Client: The target is a DUF4258 domain-containing protein from Candidatus Woesearchaeota archaeon.

Target sequence: MGDIYFEGKQIVIKVHAIKRARQRNIAFPDHVFTVLKTGKVYRFGKQGIKFISRSKRGSIICVGEDLGQVIIIKTIERGN

Starting antibody Fv: VH: EVQLVESGGGLIQPGGSLRLSCAASGFTFSDYAMSWVRQAPGKGLEWVSVIFTSGSTYYADSVKGRFTISRDNSKNTLYLQMSSLRAEDTAVYYCARVERSALGYWGQGTMVTVSS VL: DIQMTQSPFTLSASVGDRVTITCRASQSIDSFLNWYQQKPGKAPKLLIYAASSLQSGVPSRFSGSESGTDFTLTISSLQPEDFATYYCQQSLGKTSTFGQGTKVEIK

Predicted complex (target, then binder):
């Protein structure tokens, strides 16, 4: 499993987020990494960040925080 | 092989300015965040600054407002512009490549001495 | 800012000893803790990243562990080349901080 970065900041995926991806039948690491590499990026609140990829199967949303030098992904969700 | 070579250090009077350079080779420079760390003679390591591939920068409080980190990806070079230098800025300055939120490769450093 | 309290500042040991160095963070840093070795006149060298991950090329006698905000570097059997100064570094927030260093000296 390779390292993944956004704008040069390491992205670290928390264990809880991996569990959520597996529970929702989202391929980990492959599909999750695709969302992080190519998804649309939205920032919110003080340090919130999310990555969204939409497809015919619905959307995949990775939600986390930009802590300054690192981005953590706290949950992974399936949308409509 | 990854190589980082600092230059531009020297003796400077308090209040003066100096620009440090770090020439990078052996890797795709534009893919990595880069950092400066300094070490005063006989003292420990002090983190100074980081620049990310987006251009975002962060600074230690001790240098904020006086030092500017920058990069030129076409020249594979990292810079540290230092202004309003003080005696406590006397140190060896290292550049380092950031990987996995750690400093994986370091140069050999360049000495900056701030003295009357 | 996140403060890193490193102990001990100086440690005397013999070849073959098990050596333990500790860093304590002033708040949670989510395993964003790195360990470096520095020999006199040389640049630091990364040993451990992410609290417990061994950097490529680093001997397996080096290990890192964490419990809450306490982080430990262990050298299982000290070798002659391990006499050096060791630093921890937190890398979570907007700024980064090093511990003050631990000098490991020959007894």
């Amino acid at each position: 499993m390779g390292d993944i970065y956004f704008e040069g900041k390491q992205i670290v995926i928390k264990v809880h987020a991996i569990k959520r991806a597996r529970q929702r039948n989202i391929a980990f690491p492959d599909h999750v990494f695709t969302v992080l590499k190519t998804g649309k990026v939205y920032r919110f609140g003080k340090q919130g960040i999310k990555f969204i990829s939409r497809s015919k199967r619905g959307s995949i949303i990775c939600v986390g925080e930009d802590l300054g030098q690192v981005i953590i992904i706290k949950t992974i969700e399936r949308g409509n | 092989e990854v190589q980082l070579v600092e230059s531009g250090g020297g003796l400077i009077q308090p209040g003066g300015s100096l620009r440090l350079s770090c020439a990078a080779s052996g890797f795709t420079f534009s893919d990595y965040a880069m950092s400066w760390v300094r070490q005063a003679p006989g003292k420990g390591l002090e983190w100074v600054s980081v620049i990310f591939t987006s251009g975002s920068t962060y600074y230690a409080d001790s240098v904020k407002g006086r030092f500017t980190i920058s990069r030129d990806n076409s020249k594979n070079t990292l810079y540290l512009q230092m202004s309003s230098l003080r005696a406590e800025d006397t140190a060896v300055y290292y550049c380092a490549r950031v990987e996995r939120s750690a400093l994986g490769y370091w140069g050999q450093g360049t000495m900056v001495t701030v003295s009357s | 800012d996140i403060q890193m309290t490193q102990s001990p500042f100086t440690l005397s040991a013999s070849v073959g000893d098990r050596v333990t160095i500790t860093c304590r963070a002033s708040q949670s840093i989510d395993s964003f803790l790195n360990w470096y070795q520095q020999k006199p006149g040389k640049a630091p060298k990364l040993l451990i990243y992410a609290a417990s991950s061994l950097q490529s090329g680093v001997p397996s006698r080096f290990s890192g562990s964490e419990s809450g905000t306490d982080f430990t570097l262990t050298i299982s059997s000290l070798q002659p080349e391990d006499f050096a100064t060791y630093y921890c570094q937190q890398s979570l927030g907007k700024t980064s901080t090093f511990g003050q260093g631990t000098k490991v000296e020959i007894k």

Consultant: All structures and outcomes here come from computational prediction, not from laboratory measurement.

Client: Numbering each chain sequentially, what does H:R100N do?

Consultant: Predicted affinity decreases. In CDR-H3, H:Arg100 forms a salt bridge with the target's Asp3, lies against it, and hydrogen-bonds through its backbone to target Tyr5. Asparagine only grazes this patch, probably because it is short and uncharged, although H:Ser101 adds a backbone bond to target Gln10.

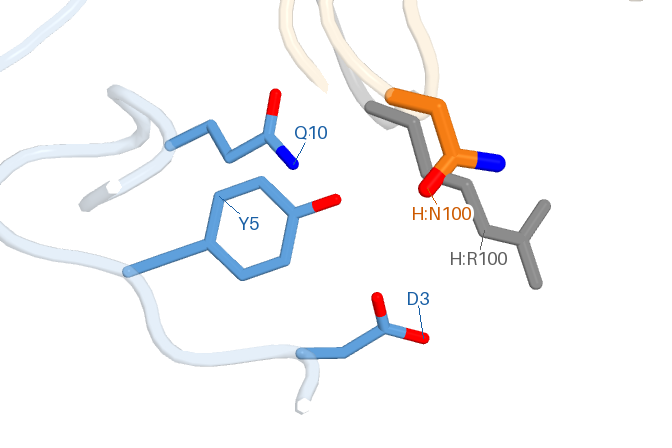
H:R100N beside target Asp3, Tyr5 and Gln10, with the old side chain gray, the new one orange and target residues blue. Here and below, any dashes link polar atoms that lie close in one sampled model; the text follows the consensus of the predictions, so the two can differ.

Client: What about H:S101W/L:S96N?

Consultant: Predicted binding is greatly reduced, and no reliable pose emerges. H:Ser101 had a hydrogen bond to target Gln10, while L:Ser96 in CDR-L3 only brushed target Gln69. Tryptophan may be too bulky, but either swap could be responsible.

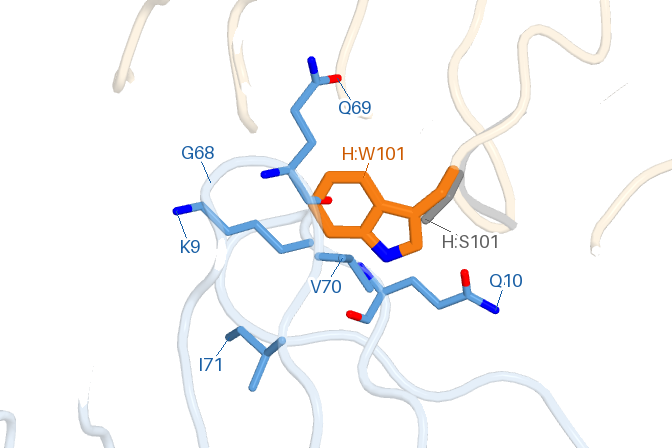
H:S101W overlaid on the earlier pose, near target Gln10, Gln69 and Val70.

Client: And H:R100L/H:G104A?

Consultant: Predicted affinity falls sharply, leaving the binding mode uncertain. Leucine cannot pair with target Asp3 as arginine does. H:Gly104 had no consistent target contact, but a methyl group there could reshape the loop, so the blame cannot be assigned.

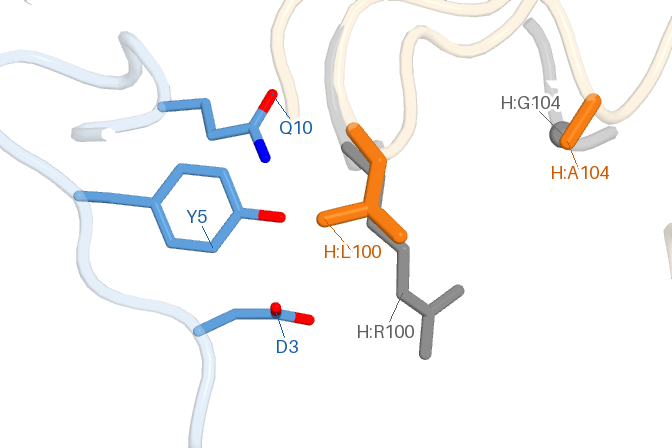
H:R100L/H:G104A with target Asp3, Tyr5 and Gln10.

Client: How does H:S54R fare?

Consultant: Predicted binding is essentially unchanged. Serine and arginine at this CDR-H2 position both rest against target Glu7. Despite the opposite charges, no salt bridge appears, and the starting design remains the current lead.

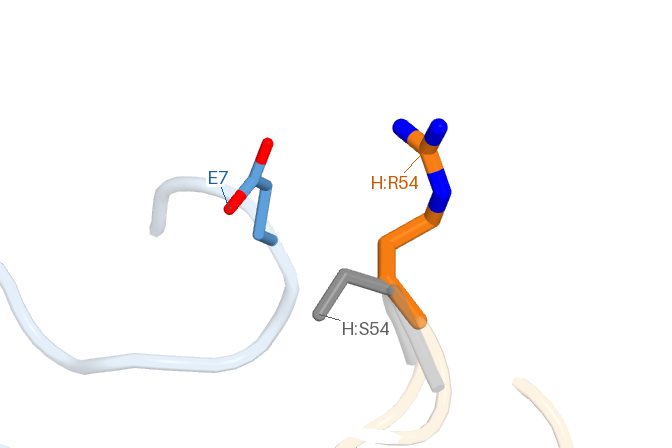
H:S54R next to target Glu7.

Client: What happens with H:T53V/H:Y58R?

Consultant: There is a large decrease in predicted affinity, with no dependable pose. In CDR-H2, H:Thr53 hydrogen-bonds to the backbone of target Glu7 and Gly8, and valine lacks the hydroxyl for that. H:Tyr58 bonds to target Lys9, which arginine might repel. Either loss could matter.

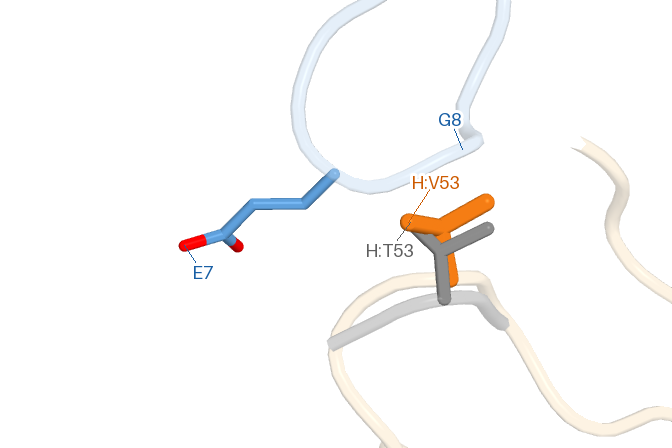
H:T53V superposed on the earlier pose, beside target Glu7 and Gly8.

Client: What does L:F32G do?

Consultant: It leaves predicted binding about the same. The CDR-L1 phenylalanine covers target Val12, Val70 and Ile72, and glycine gives up all of that. H:Thr53 and L:Lys94 also lose contacts. However, L:Leu92 now meets target Val70 and forms backbone bonds with it and Gln69, which may compensate. The swap is not kept.

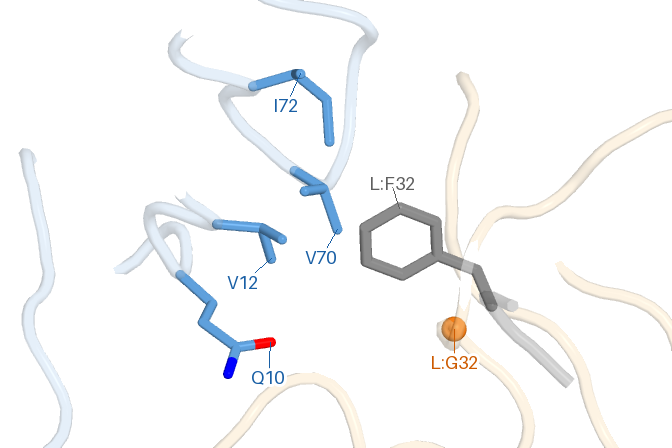
L:F32G with target Val12, Val70 and Ile72.

Client: And the variant H:R100Q?

Consultant: Predicted binding is reduced. Glutamine keeps the backbone bond to target Tyr5 but loses Asp3. H:Ser101 gains a backbone bond to target Gln10, while L:Gly93 loses its own to Gln69. As with asparagine, a neutral amide seems a poor substitute for arginine's reach and charge.

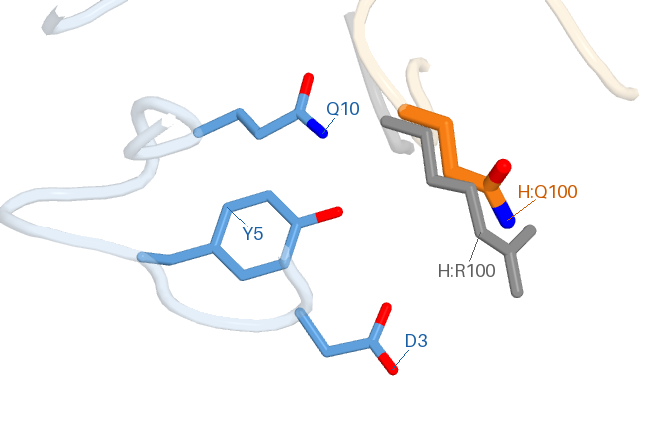
H:R100Q near target Asp3, Tyr5 and Gln10.

Client: What about H:S101L?

Consultant: Predicted affinity decreases steeply, and the antibody can no longer be placed with confidence. Leucine removes the hydroxyl that bonds to target Gln10 and adds bulk. Together with the tryptophan variant, this suggests a cramped site.

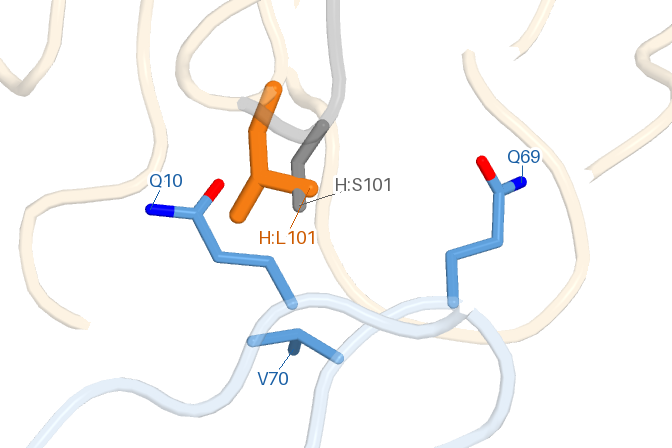
H:S101L with target Gln10, Gln69 and Val70.

Client: How does H:Y58T compare?

Consultant: It lowers predicted affinity, and its pose is uncertain. Tyrosine both hydrogen-bonds to target Lys9 and lies against Gly68. Threonine also has a hydroxyl, but is probably too short for either job.

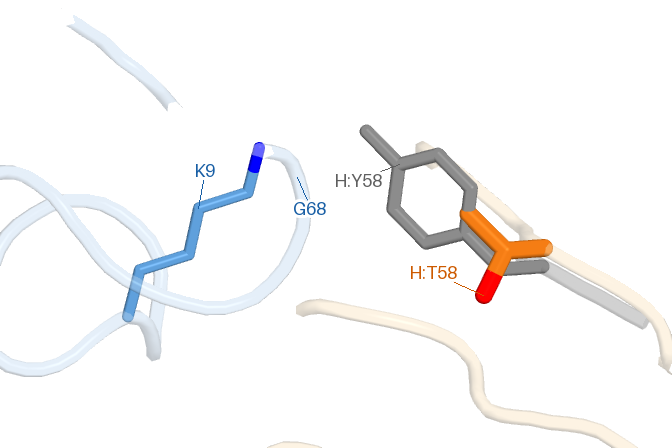
H:Y58T beside target Lys9 and Gly68.

Client: What comes of H:V50T/L:F32W?

Consultant: Predicted binding is much reduced, without a trustworthy pose. Threonine adds polarity where H:Val50 in CDR-H2 touched target Gln69. Tryptophan may crowd the hydrophobic patch of target Val12, Val70 and Ile72. The two effects cannot be separated.

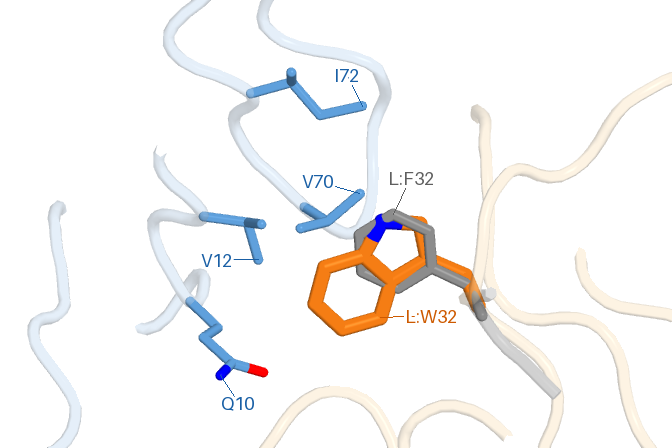
L:F32W with target Val12, Val70 and Ile72.

Client: And H:E99Q/H:R100Y?

Consultant: A large drop in predicted affinity follows, and the pose is unresolved. H:Glu99 only skimmed target Tyr5, whereas H:Arg100 engaged Asp3. Losing arginine is a plausible cause, given the earlier variants, but neutralizing the glutamate may contribute.

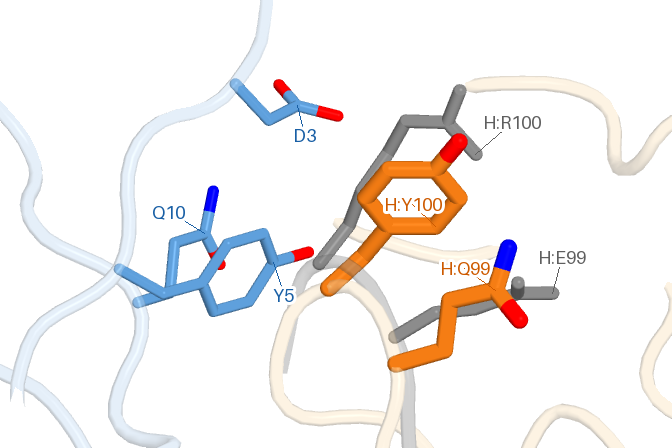
H:E99Q/H:R100Y near target Asp3, Tyr5 and Gln10.

Client: What does L:G93A do?

Consultant: Predicted affinity increases. In CDR-L3, glycine's backbone bonds to the backbone of target Gln69, and alanine still bonds to that residue. L:Leu92 gains a backbone pairing with it and L:Lys94 settles against target Gly68, though H:Val50 loses contact with Gln69. Less flexible than glycine, alanine may steady the loop. This variant becomes the current lead.

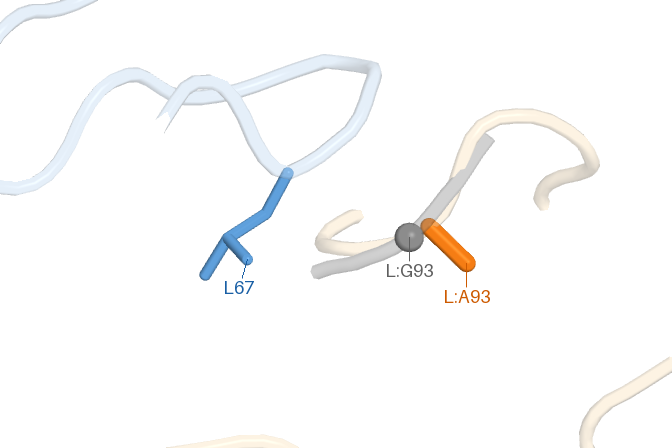
L:G93A beside target Leu67.

Client: On that background, what about H:S54A?

Consultant: Predicted binding holds level. Alanine sits against target Glu7 just as serine and arginine do, so the hydroxyl appears dispensable. The current lead keeps serine.

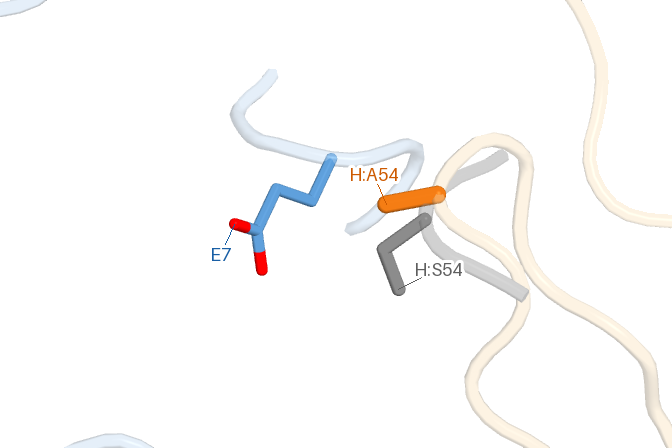
H:S54A next to target Glu7.

Client: How does L:D30Y fare?

Consultant: Predicted binding is improved. The CDR-L1 aspartate's salt bridge with target Lys14 gives way to tyrosine lying against target Ile72. Covering that hydrophobic side chain is apparently worth more than the ion pair, for which water would compete. The swap joins L:G93A in the current lead.

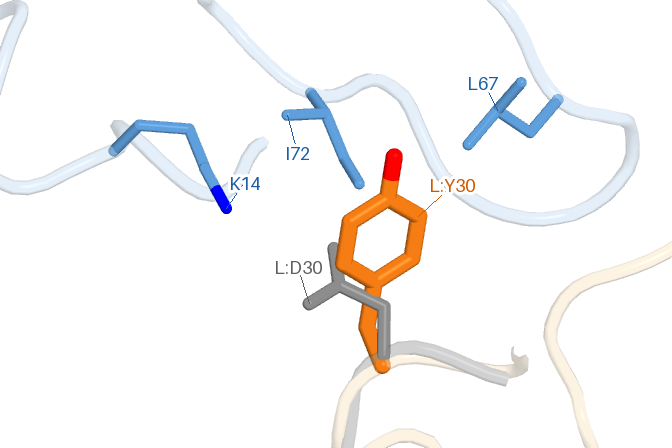
L:D30Y with target Lys14, Leu67 and Ile72.

Client: And H:S101A?

Consultant: There is no appreciable change in predicted affinity, so it is not adopted. Alanine loses the hydrogen bond to target Gln10, only grazing it and Val70, and H:Arg100 loses its salt bridge to target Asp3. Leucine's penalty therefore probably reflects size, and arginine's value may extend beyond the salt bridge alone.

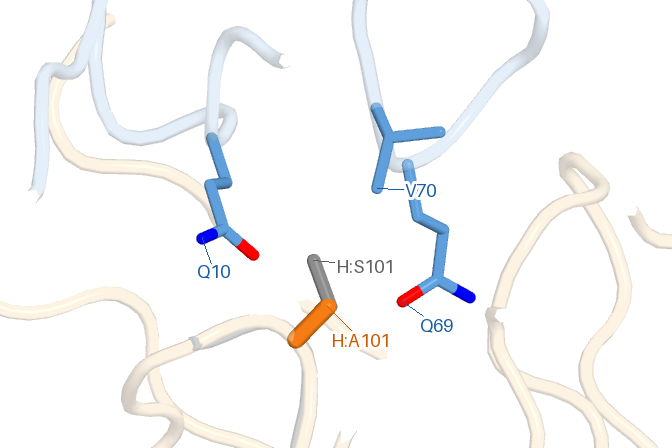
H:S101A near target Gln10, Gln69 and Val70.

Client: What happens with H:F52Y/L:K94Y?

Consultant: Predicted affinity decreases greatly, and no convincing pose remains. H:Phe52 in CDR-H2 nestles against target Gly8, Lys9 and Gln69, where an added hydroxyl may not fit. L:Lys94 touches target Gly68 and bonds through its backbone to Gln69, which a ring could disturb. Neither swap is tested alone.

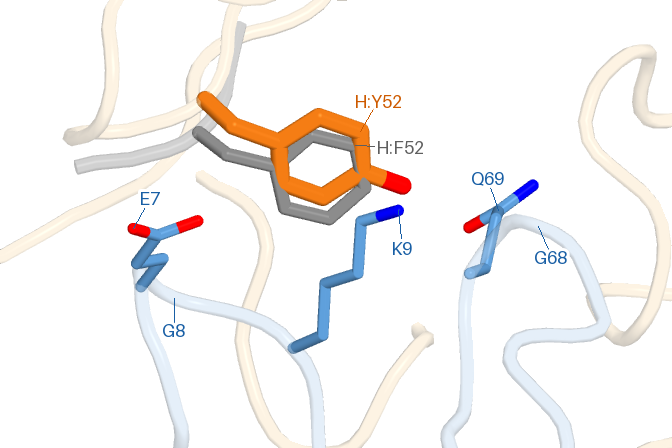
H:F52Y with target Glu7, Gly8, Lys9, Gly68 and Gln69.

Client: What about H:S101A/L:F32V?

Consultant: The pair increases predicted affinity and enters the current lead. Alanine now rests against target Gln10, replacing serine's hydrogen bond. Valine keeps only target Val70 of phenylalanine's three partners, while L:Leu92 gains contact with target Ile72 and a backbone bond to Val70. Since H:S101A alone was neutral, the gain likely needs valine, alone or with alanine. The smaller side chain may let CDR-L3 approach more closely.

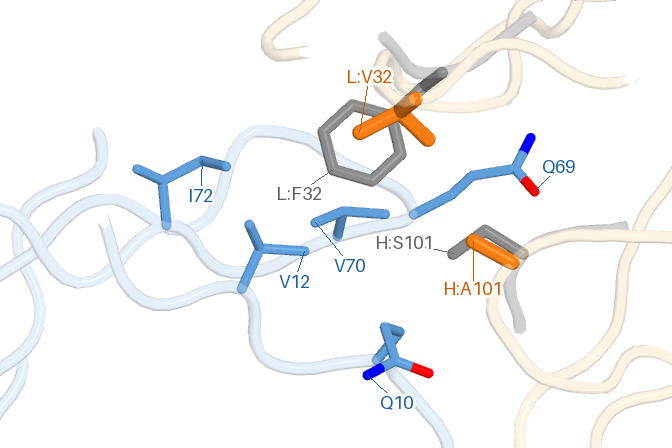
H:S101A/L:F32V with target Gln10, Val12, Gln69, Val70 and Ile72.

Client: And L:S96K?

Consultant: Predicted binding is sharply reduced. Lysine hydrogen-bonds to target Gln69, which serine hardly reached, but the pose shifts. H:Phe52 leaves target Gly8 and Lys9, and H:Thr53 loses its bond to Gly8. New contacts from H:Tyr32 and H:Arg100 to target Asp3, and from L:Lys94 to Gln69, apparently cannot make up for dislodging CDR-H2.

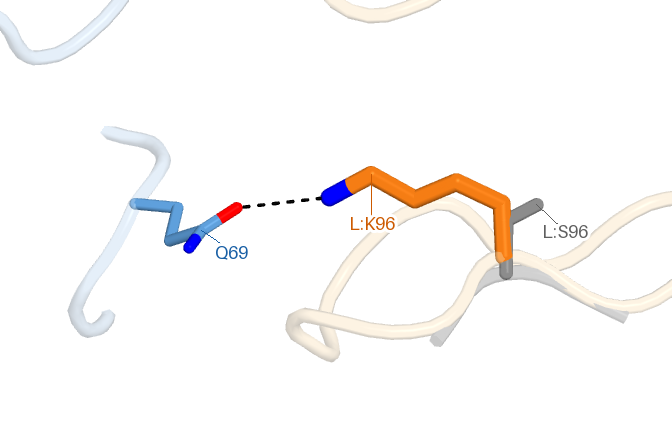
L:S96K beside target Gln69, with the earlier binder overlaid on the new pose.

Client: Which design is best overall?

Consultant: The one carrying H:S101A/L:D30Y/L:F32V/L:G93A. Its predicted binding is greatly improved over the start, and its interface is modelled with confidence.

Final sequence: VH: EVQLVESGGGLIQPGGSLRLSCAASGFTFSDYAMSWVRQAPGKGLEWVSVIFTSGSTYYADSVKGRFTISRDNSKNTLYLQMSSLRAEDTAVYYCARVERAALGYWGQGTMVTVSS VL: DIQMTQSPFTLSASVGDRVTITCRASQSIYSVLNWYQQKPGKAPKLLIYAASSLQSGVPSRFSGSESGTDFTLTISSLQPEDFATYYCQQSLAKTSTFGQGTKVEIK

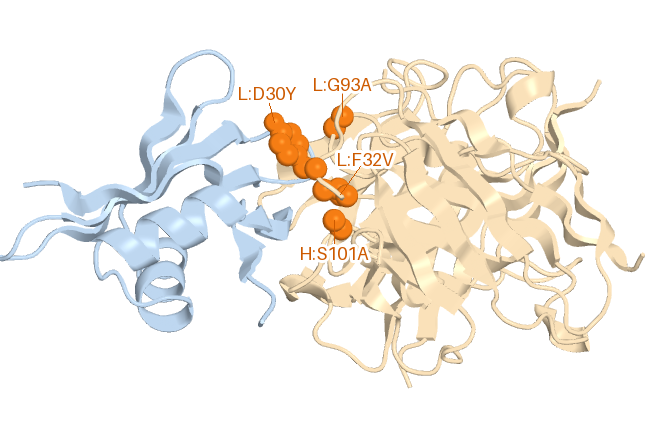
The final complex, with the target pale blue, the binder pale orange and side chains that differ from the start as orange spheres.

Client: What does this target want from a binder?

Consultant: In the heavy chain, the predictions favor long, positively charged H:Arg100 against target Asp3, and a small residue at H:101 beside Gln10. They favor keeping H:Phe52, H:Thr53 and H:Tyr58 around the target's Glu7 to Lys9 stretch, offering aromatic surface and hydroxyls, though only H:Tyr58 is tested alone. H:54 tolerates both small and long side chains.

In the light chain, they favor hydrophobic cover for target Leu67, Val70 and Ile72, supplied by aromatic L:Tyr30, compact L:Val32 and L:Leu92. The backbone of L:Leu92, L:Ala93 and L:Lys94 hydrogen-bonds along the target's Leu67 to Val70 loop.

They disfavor replacing H:Arg100, shortening H:Tyr58, adding bulk at H:101 or placing lysine at L:96, where one new hydrogen bond comes with a displaced interface.